# Substitutions in a minibinder designed against a Spirochaetaceae acylphosphatase

The starting design was an 82-residue minibinder that sat against an acylphosphatase from Spirochaetaceae by way of two helices and a loop. All structures and binding outcomes described here were computed rather than measured.

Target sequence: MNGDATTHEAFEAVVRGRVQGVGFRYSTRRVALRQGLVGWVMNNSDGSVQVYAEGPPEALQKLESFLREGPPAGVVTACSIVSRPLPAGRFTTFSIRHG

Starting design: GNLRYRLIVNLSRYPSKLIPAVFKNIQQFFEVLGLVAEATLDGKIATVDVEVKSEKEAKRVSHFVADEYAVKIKLEFIEELN

Modelled complex:
Amino acid sequence: MNGDATTHEAFEAVVRGRVQGVGFRYSTRRVALRQGLVGWVMNNSDGSVQVYAEGPPEALQKLESFLREGPPAGVVTACSIVSRPLPAGRFTTFSIRHG
Amino acid sequence: GNLRYRLIVNLSRYPSKLIPAVFKNIQQFFEVLGLVAEATLDGKIATVDVEVKSEKEAKRVSHFVADEYAVKIKLEFIEELN
């Protein structure tokens, strides 16, 4: 069986391009919630979008696929992802952060 | 009771061919928030009539949309609902 559904992983992503002001944060949250992921997304001051997500590997892969594509009005030119070890249970939902 | 407010959303910053997709994304934004809303698109102007509990909520939602899509919004009170 590929991927242990009871094993959670985490990643942090930085998405670059025309990614702010195009519905990116909301679309990320929508995908994350549909996949059962917890974490957050925010706009960085340098124009990038930053994402932290925890959940099953298969769900994280679906979120990654979305981050590389972006919403219709967005243009993703780079998506950098770093795997994170995680302490369990710090997040109960997926939120948009400001600032 | 609830109040009805209108958000007049100027989408002119987007290329014309993308406006229908951006409009649909905005409609889904209101659905995810769980708000009762009716949205229409006329050219580059989207009008969203939304039911909210207070003026503060209307302003909060307007600010979220303006920030998320980097658009200008005019907020108008329409009526009190019974």

The site comprised the target's Gly21–Gly23 loop, the helix beginning at Phe24, and a second loop containing Pro72 and Ala73. From the binder's second helix, Glu68 hydrogen-bonded to the backbone at the start of the target helix, Asp67 and Glu68 both formed salt bridges with target Arg25, and Tyr69 lay against target Val22 and Gly23.

From the binder's first helix, Ala21 met target Pro72, Asn25 hydrogen-bonded to target Ser27, and Phe29 and Val32 rested against target Tyr26. In the binder's loop, Arg13 and Tyr14 hydrogen-bonded to the backbone of target Gly21, and the tyrosine also leaned on target Ala73.

## 1. I26V

After I26V, the binder was predicted to gain affinity over the starting design. Position 26 lies in the binder's first helix, and neither isoleucine nor the smaller valine kept up any contact with the target. Further along the helix, however, binder Leu33 came to rest against target Tyr26. Removing a methyl group may have let the helix settle differently, which would make the benefit indirect. This variant became the working design.

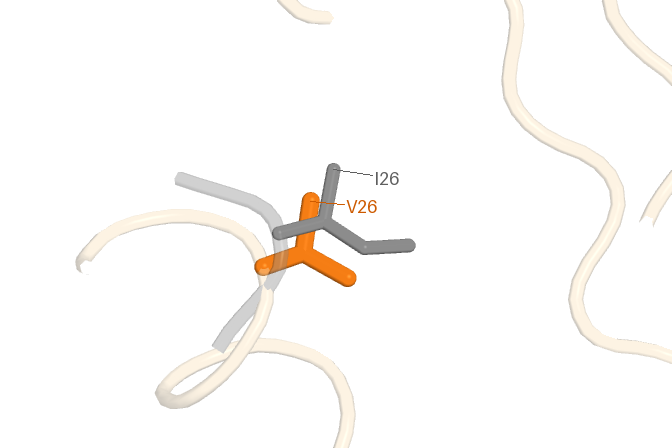
The I26V site, with the old side chain in gray and the new one in orange; target residues, blue in the close-ups, are too distant to appear here. Dashes in these pictures mark polar contacts in a single prediction; a bond that most other predictions lack is treated as absent in the text.

## 2. Q28E

In silico, Q28E left affinity for the target about where it was. Gln28, in the binder's first helix, lay against target Arg30, and glutamate preserved that contact while adding a salt bridge. Charged groups must give up some of their water to pair, a cost that may have offset the attraction. The substitution was not adopted from this design.

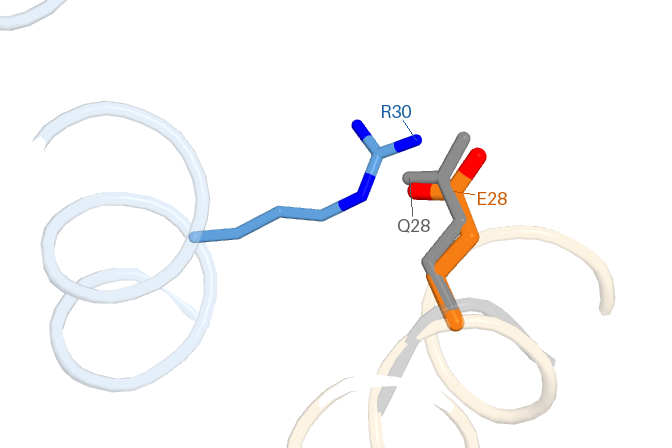
Q28E beside target Arg30.

## 3. F77Y

In terms of predicted binding, the F77Y variant was essentially unchanged. Position 77 lies on the binder's fourth strand, where neither ring had a lasting contact with the target, so the added hydroxyl presumably had no partner across the interface. The working design kept Phe77.

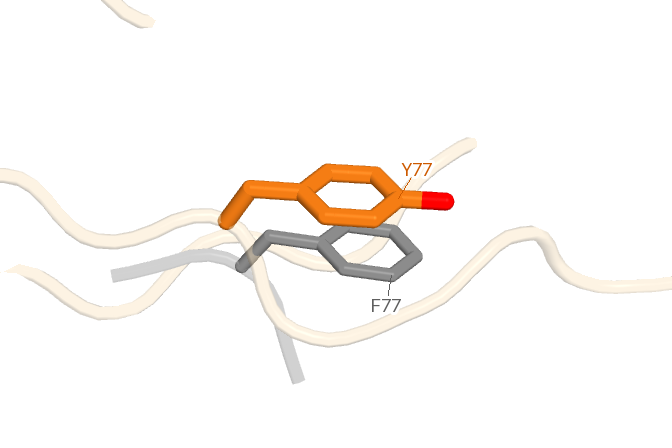
The F77Y site, with no target residue near enough to be drawn.

## 4. E68Q

The E68Q variant was predicted to bind far less tightly than the working design. Binder Glu68 had made main-chain hydrogen bonds with target Val22 and Gly23 and nestled against target Gly23, Arg25 and Tyr26. It had also hydrogen-bonded to the backbone of target Phe24, Arg25 and Tyr26 and formed a salt bridge with that arginine. With glutamine, the binder could not be placed reliably on the target.

The first turn of a helix exposes backbone NH groups and carries a partial positive charge, making it a natural site for a carboxylate. Glutamine has nearly the same shape but is neutral and trades an acceptor oxygen for a donor, which probably explains the loss. Glu68 was retained.

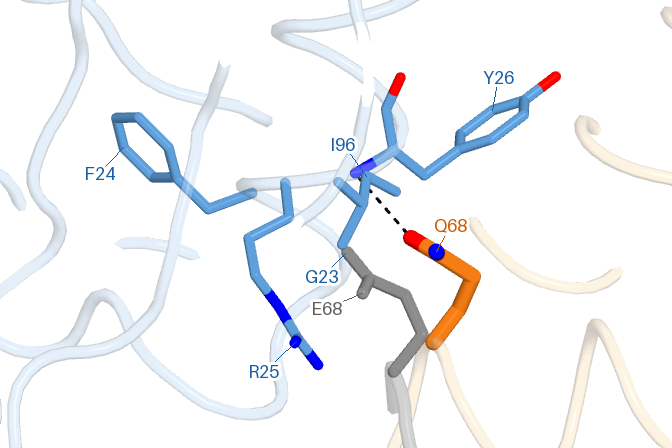
E68Q with target Gly23, Phe24, Arg25, Tyr26 and Ile96.

## 5. R13L + F29R

After R13L + F29R, the binder showed a large loss in computed affinity relative to the working design. Binder Arg13 had hydrogen-bonded to the backbone of target Gly21, and binder Phe29 had pressed against target Tyr26; the variant yielded no dependable bound arrangement. A leucine side chain cannot donate a hydrogen bond, and arginine put a charge where an aromatic contact had been. Either substitution could have been responsible, and neither was kept.

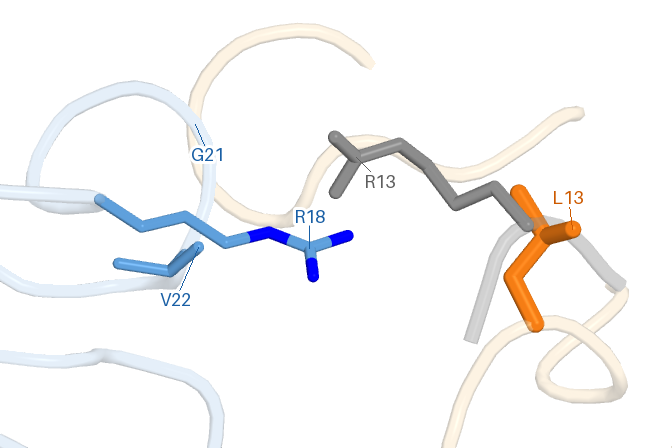
R13L with target Arg18, Gly21 and Val22.

## 6. Y14F + Q28E

In silico, Y14F + Q28E raised affinity for the target. In the binder's loop, Phe14 maintained the contact with target Ala73 but, lacking a hydroxyl, gave up the hydrogen bond to the backbone of target Gly21. Binder Glu28 again added a salt bridge to its contact with target Arg30.

Because Q28E alone had made little difference to the same working design, the gain pointed to Y14F, by itself or in combination. The tyrosine's hydrogen bond may not have repaid the cost of taking its hydroxyl out of water. Both substitutions entered the working design.

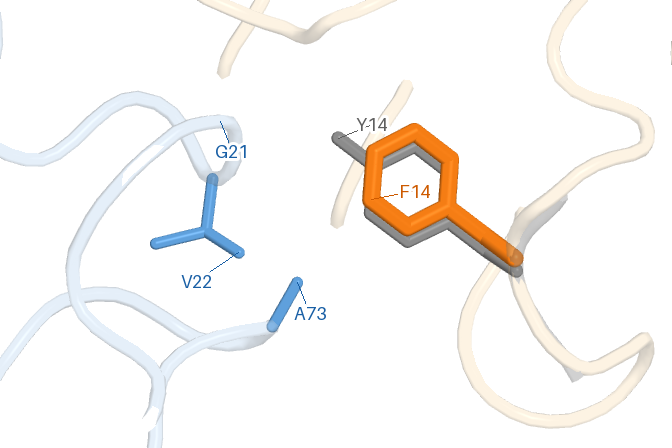
Y14F with target Gly21, Val22 and Ala73.

## 7. Y69F

Predicted binding of the Y69F variant was severely impaired. In the binder's second helix, phenylalanine lay against target Val22 and Gly23 just as tyrosine had, so the contacts did not explain the result. The hydroxyl appeared to matter here, although the same chemical change had been accommodated at binder position 14. Tyr69 stayed.

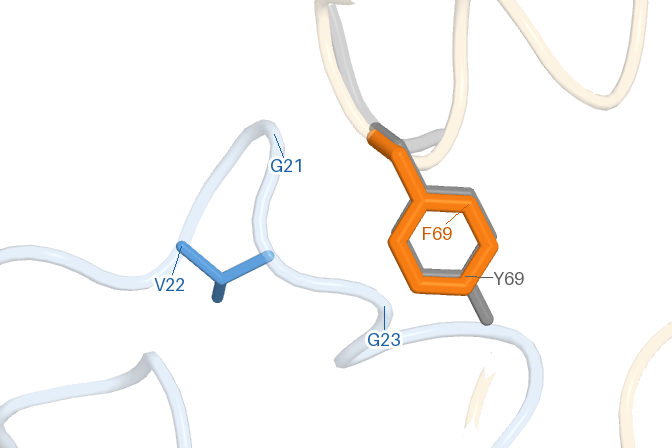
Y69F with target Gly21, Val22 and Gly23.

## 8. A58G

The A58G variant was predicted to bind about as tightly as the working design. Position 58 belongs to the binder's second helix, but neither residue engaged the target consistently. Glycine tends to destabilize helices, though no such cost was evident in this outcome. The working design kept Ala58.

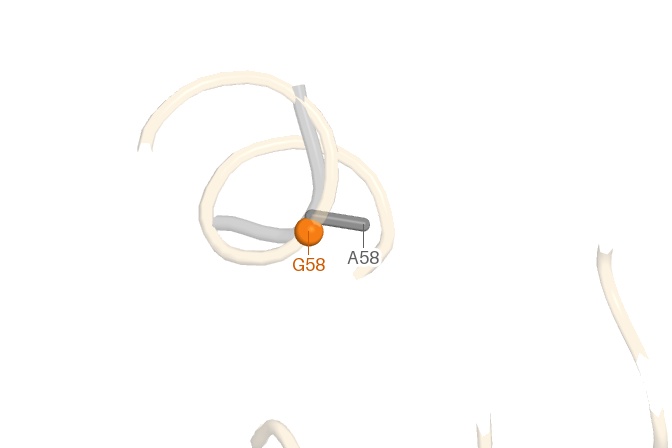
The A58G site, with no target residue within drawing range.

## 9. D67V

After D67V, the binder was predicted to lose affinity relative to the working design. Asp67, in the binder's second helix, had formed a salt bridge with target Arg25, whereas valine only grazed target Gly21 and Arg25. A new contact between binder Asn25 and target Pro72 did not make up the difference. Loss of the charge pair was the likely cause, and the substitution was dropped.

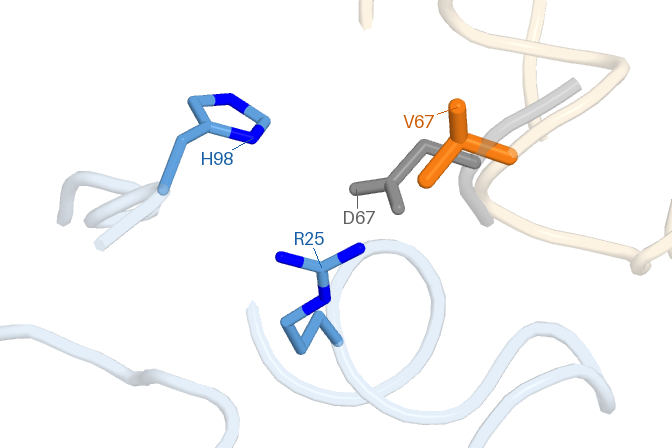
D67V with target Arg25 and His98.

## 10. F14L + L33M

In silico, F14L + L33M lowered affinity sharply. Phe14 in the binder's loop had rested on target Ala73, and Leu33 in its first helix on target Tyr26. With both replaced, the binder's position on the target became uncertain. The new side chains were still hydrophobic, which suggested that shape mattered at one or both sites: leucine lacks a flat ring, and methionine is more flexible than leucine. Their effects could not be separated, and neither was carried forward.

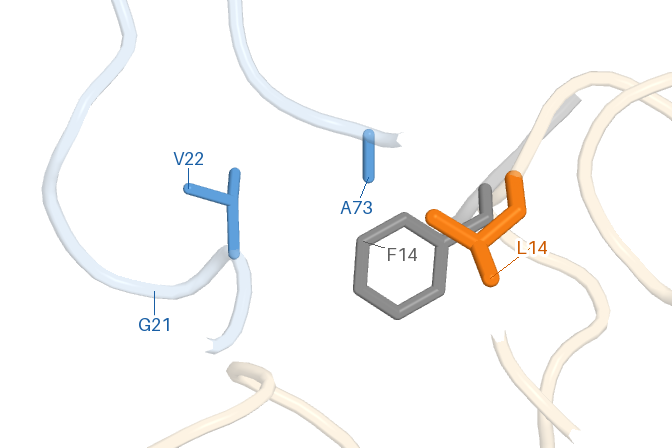
F14L with target Gly21, Val22 and Ala73.

## 11. Y69V

Modelled binding of the Y69V variant was greatly weakened. Binder Tyr69 had covered target Val22 and Gly23, and with valine no trustworthy complex emerged. A short, branched side chain probably cannot span this loop as a ring does, and it is also less suited to a helix. Together with Y69F, this suggested a need for the whole tyrosine, hydroxyl included, and the working design retained it.

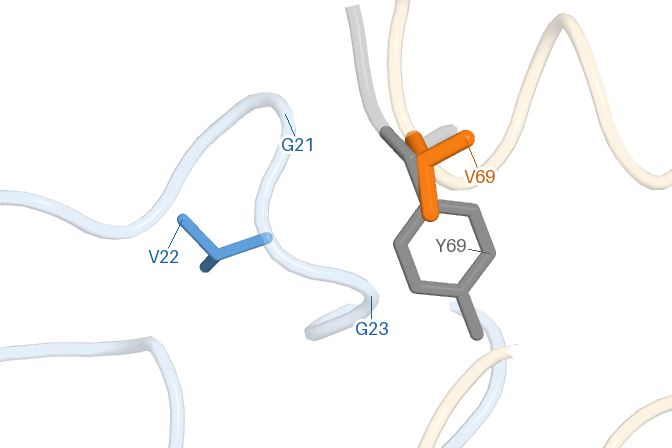
Y69V with target Gly21, Val22 and Gly23.

## 12. D67S

The D67S variant was expected to bind much less tightly than the working design. Serine replaced the salt bridge to target Arg25 with a hydrogen bond, and binder Leu18 gained a contact with target Ala73. Since neither polar serine nor nonpolar valine could stand in for aspartate, the negative charge seemed to be what counted. The contacts did not show why serine cost more than valine. Asp67 was kept.

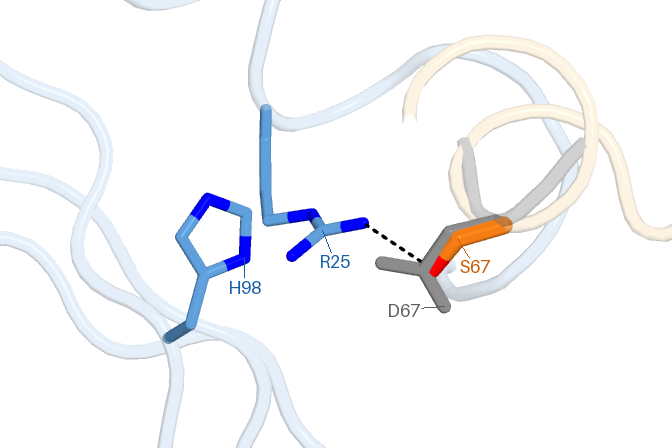
D67S with target Arg25 and His98.

## 13. V22Y

After V22Y, the binder showed a steep fall in predicted affinity. Val22 of the binder's first helix had only brushed target Ala73. Tyrosine lay against target Val22 and Ala73 and hydrogen-bonded to the backbone of both, while binder Leu18 gained contacts with target Pro72 and Ala73.

Further along the helix, however, binder Asn25 lost its hydrogen bond to target Ser27, binder Glu28 no longer lay against target Arg30, and a backbone hydrogen bond between binder Val32 and target Arg29 disappeared. The bulky ring may have levered the helix out of position, gaining local contacts at the expense of distant ones. It was not adopted.

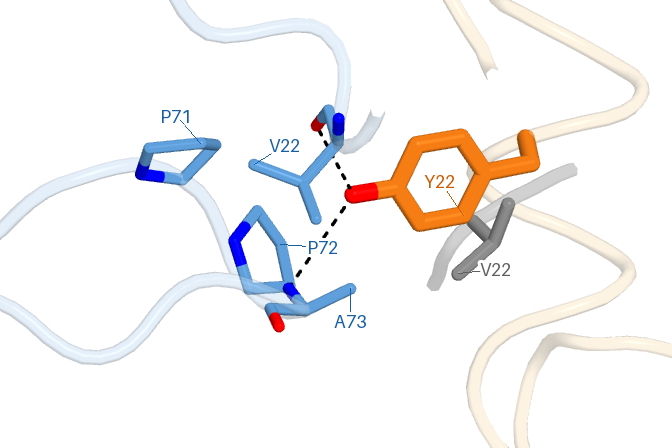
Binder V22Y with target Val22, Pro71, Pro72 and Ala73.

## 14. F64D

In silico, F64D increased affinity for the target. Phe64, in the binder's second helix, had made only glancing contact with target Tyr26 and His98, and aspartate merely skimmed that tyrosine. The backbone hydrogen bond between binder Val32 and target Arg29 was lost here too, so it appeared dispensable.

These contacts did not account for the gain. One possibility is that an acid suited the edge of this arginine-bearing site better than a hydrophobic ring with little to rest on. F64D joined the working design.

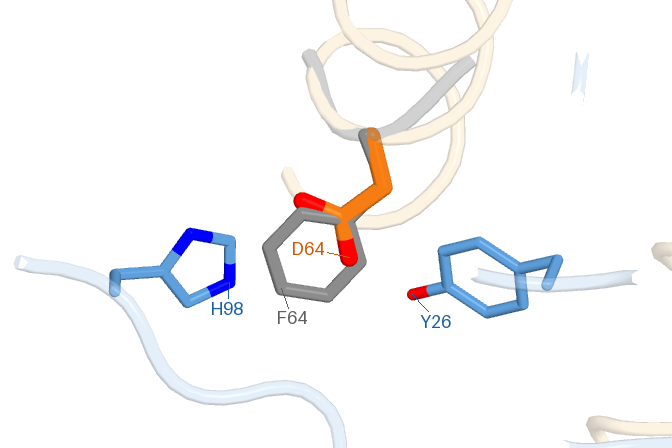
F64D with target Tyr26 and His98.

## 15. E28D + D67Y

In terms of computed binding, the E28D + D67Y variant was impaired. Binder Asp28, although shorter than glutamate, maintained both the close contact and the salt bridge with target Arg30. Binder Tyr67 lay against target Arg25 but could not form a salt bridge. The earlier results at position 67 made D67Y the likelier cause, though neither substitution was examined alone. Both were discarded.

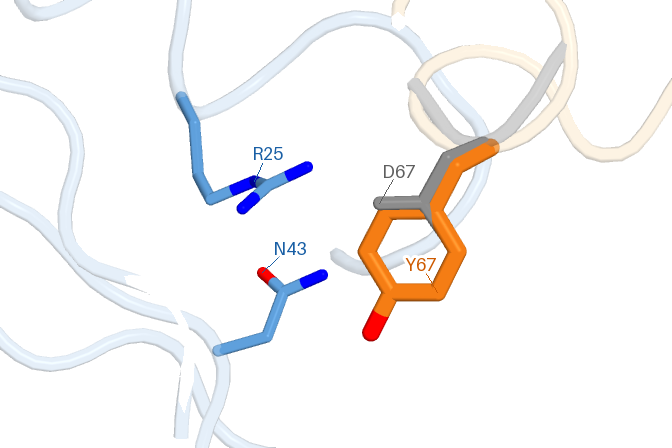
D67Y with target Arg25 and Asn43.

## 16. V32F + L33K

The V32F + L33K variant was predicted to bind far more weakly than the working design. In the binder's first helix, Val32 had contacted target Arg29 and Arg30, and phenylalanine extended this to target Tyr26 and target Leu33. Binder Lys33 stayed against target Tyr26, as leucine had, and added a hydrogen bond to it.

The added contacts gave no direct explanation for the loss. Crowding by the ring or partial burial of the lysine's charge could each have contributed. Neither substitution was kept.

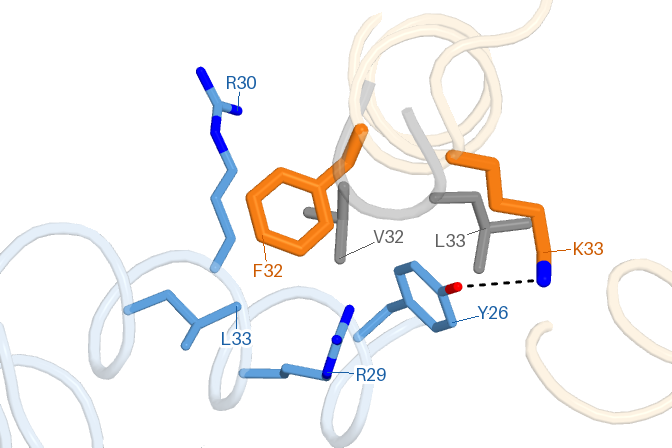
Binder V32F + L33K with target Tyr26, Arg29, Arg30 and Leu33.

## 17. L18E + E68D

After L18E + E68D, the binder showed a large loss in modelled affinity. Leu18, in the binder's first helix, had lightly touched target Pro72 and Ala73. Glutamate instead formed a salt bridge with target Arg18, and binder Arg13 ended up near that same positive charge.

Binder Asp68 kept its main-chain hydrogen bonds, the salt bridge with target Arg25 and the bond to the backbone of target Tyr26. It no longer bonded to the backbone of target Phe24 and Arg25 or fitted closely against that arginine. Aspartate was probably too short to cap the target helix fully, although repulsion between the arginines may also have played a part. The pair was not carried forward.

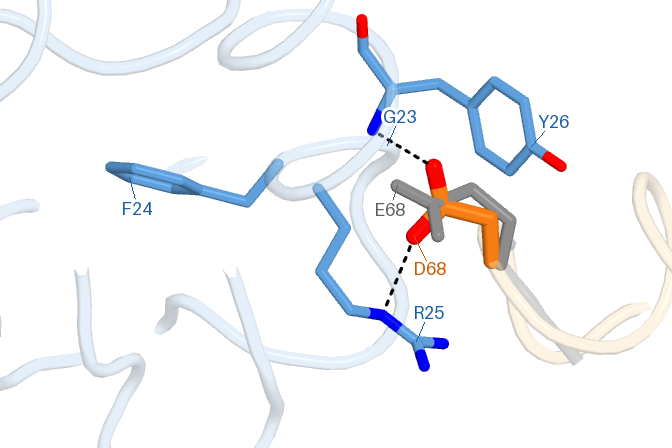
E68D with target Gly23, Phe24, Arg25 and Tyr26.

## 18. E28Q

In silico, E28Q did not appreciably alter affinity. Restoring the binder's original glutamine removed the salt bridge with target Arg30 but left the side chains in contact. This agreed with design 2 and strengthened the inference that Y14F had supplied the gain in design 6. The working design kept Glu28.

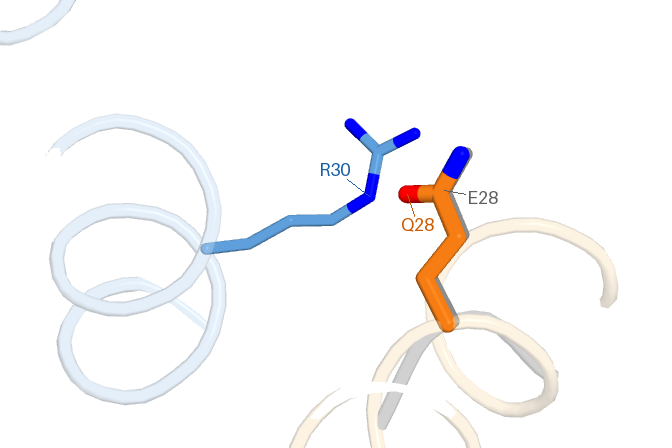
E28Q beside target Arg30.

## 19. F14S

Predicted binding of the F14S variant was heavily impaired. Binder Phe14 had leaned on target Ala73, whereas serine found no stable partner on the target. Neighboring binder Arg13 also lost its hydrogen bond to the backbone of target Gly21, which was now contacted by binder Ala70. The ring probably both supplied a nonpolar contact and held the binder's loop in place, a reading consistent with design 10. Phe14 was retained.

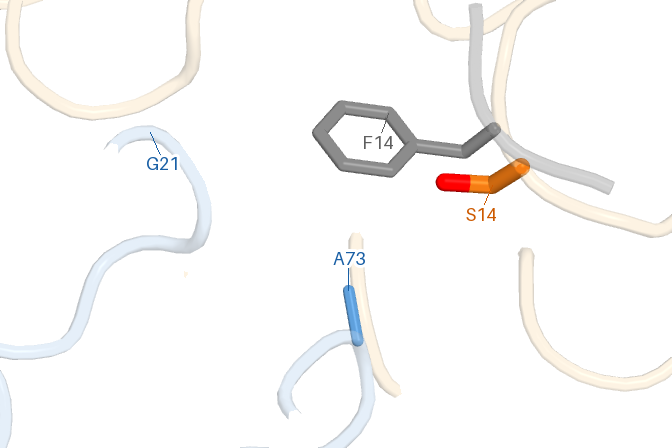
F14S with target Gly21 and Ala73.

## The resulting design and what the target favors

The best design overall was design 14, which carried Y14F + I26V + Q28E + F64D and was predicted to bind far better than the starting design. Its interface was modelled with confidence.

Final sequence: GNLRYRLIVNLSRFPSKLIPAVFKNVQEFFEVLGLVAEATLDGKIATVDVEVKSEKEAKRVSHDVADEYAVKIKLEFIEELN

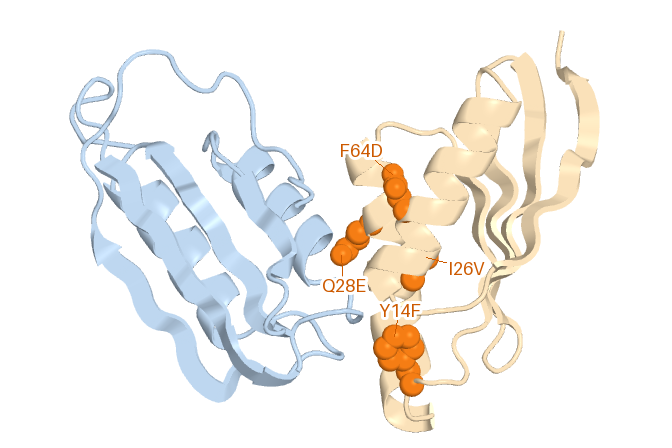
The whole final complex, with the target in pale blue, the binder in pale orange and the side chains that differ from the start as orange spheres.

The predictions favor a binder anchored where the target's Gly21–Gly23 loop runs into its helix. That calls for glutamate at binder position 68, with the charge and reach to engage the backbone of target Phe24 through Tyr26. On either side, they favor aspartate at 67 to pair with target Arg25 and tyrosine at 69 to cover target Val22 and Gly23. In the binder's loop, they favor phenylalanine at 14 against target Ala73, beside an Arg13 that reaches the backbone of target Gly21.

Along the binder's first helix, the favored design has hydrophobic Phe29 and Leu33 against target Tyr26 and a compact Val32 against target Arg29 and Arg30, although these binder residues, like Arg13, were changed only in paired substitutions. Binder position 28 accepts glutamine or glutamate. Outside the main contacts, the predictions prefer valine to isoleucine at binder position 26 and aspartate to phenylalanine at 64.

The predictions argue against neutralizing binder position 67 or 68, trimming Tyr69, removing the ring at 14 or placing a bulky ring at 22, and, less certainly, against shortening Glu68. Extra contacts did not in themselves improve predicted binding, and the best design kept its acidic anchor and the aromatic contacts around it intact.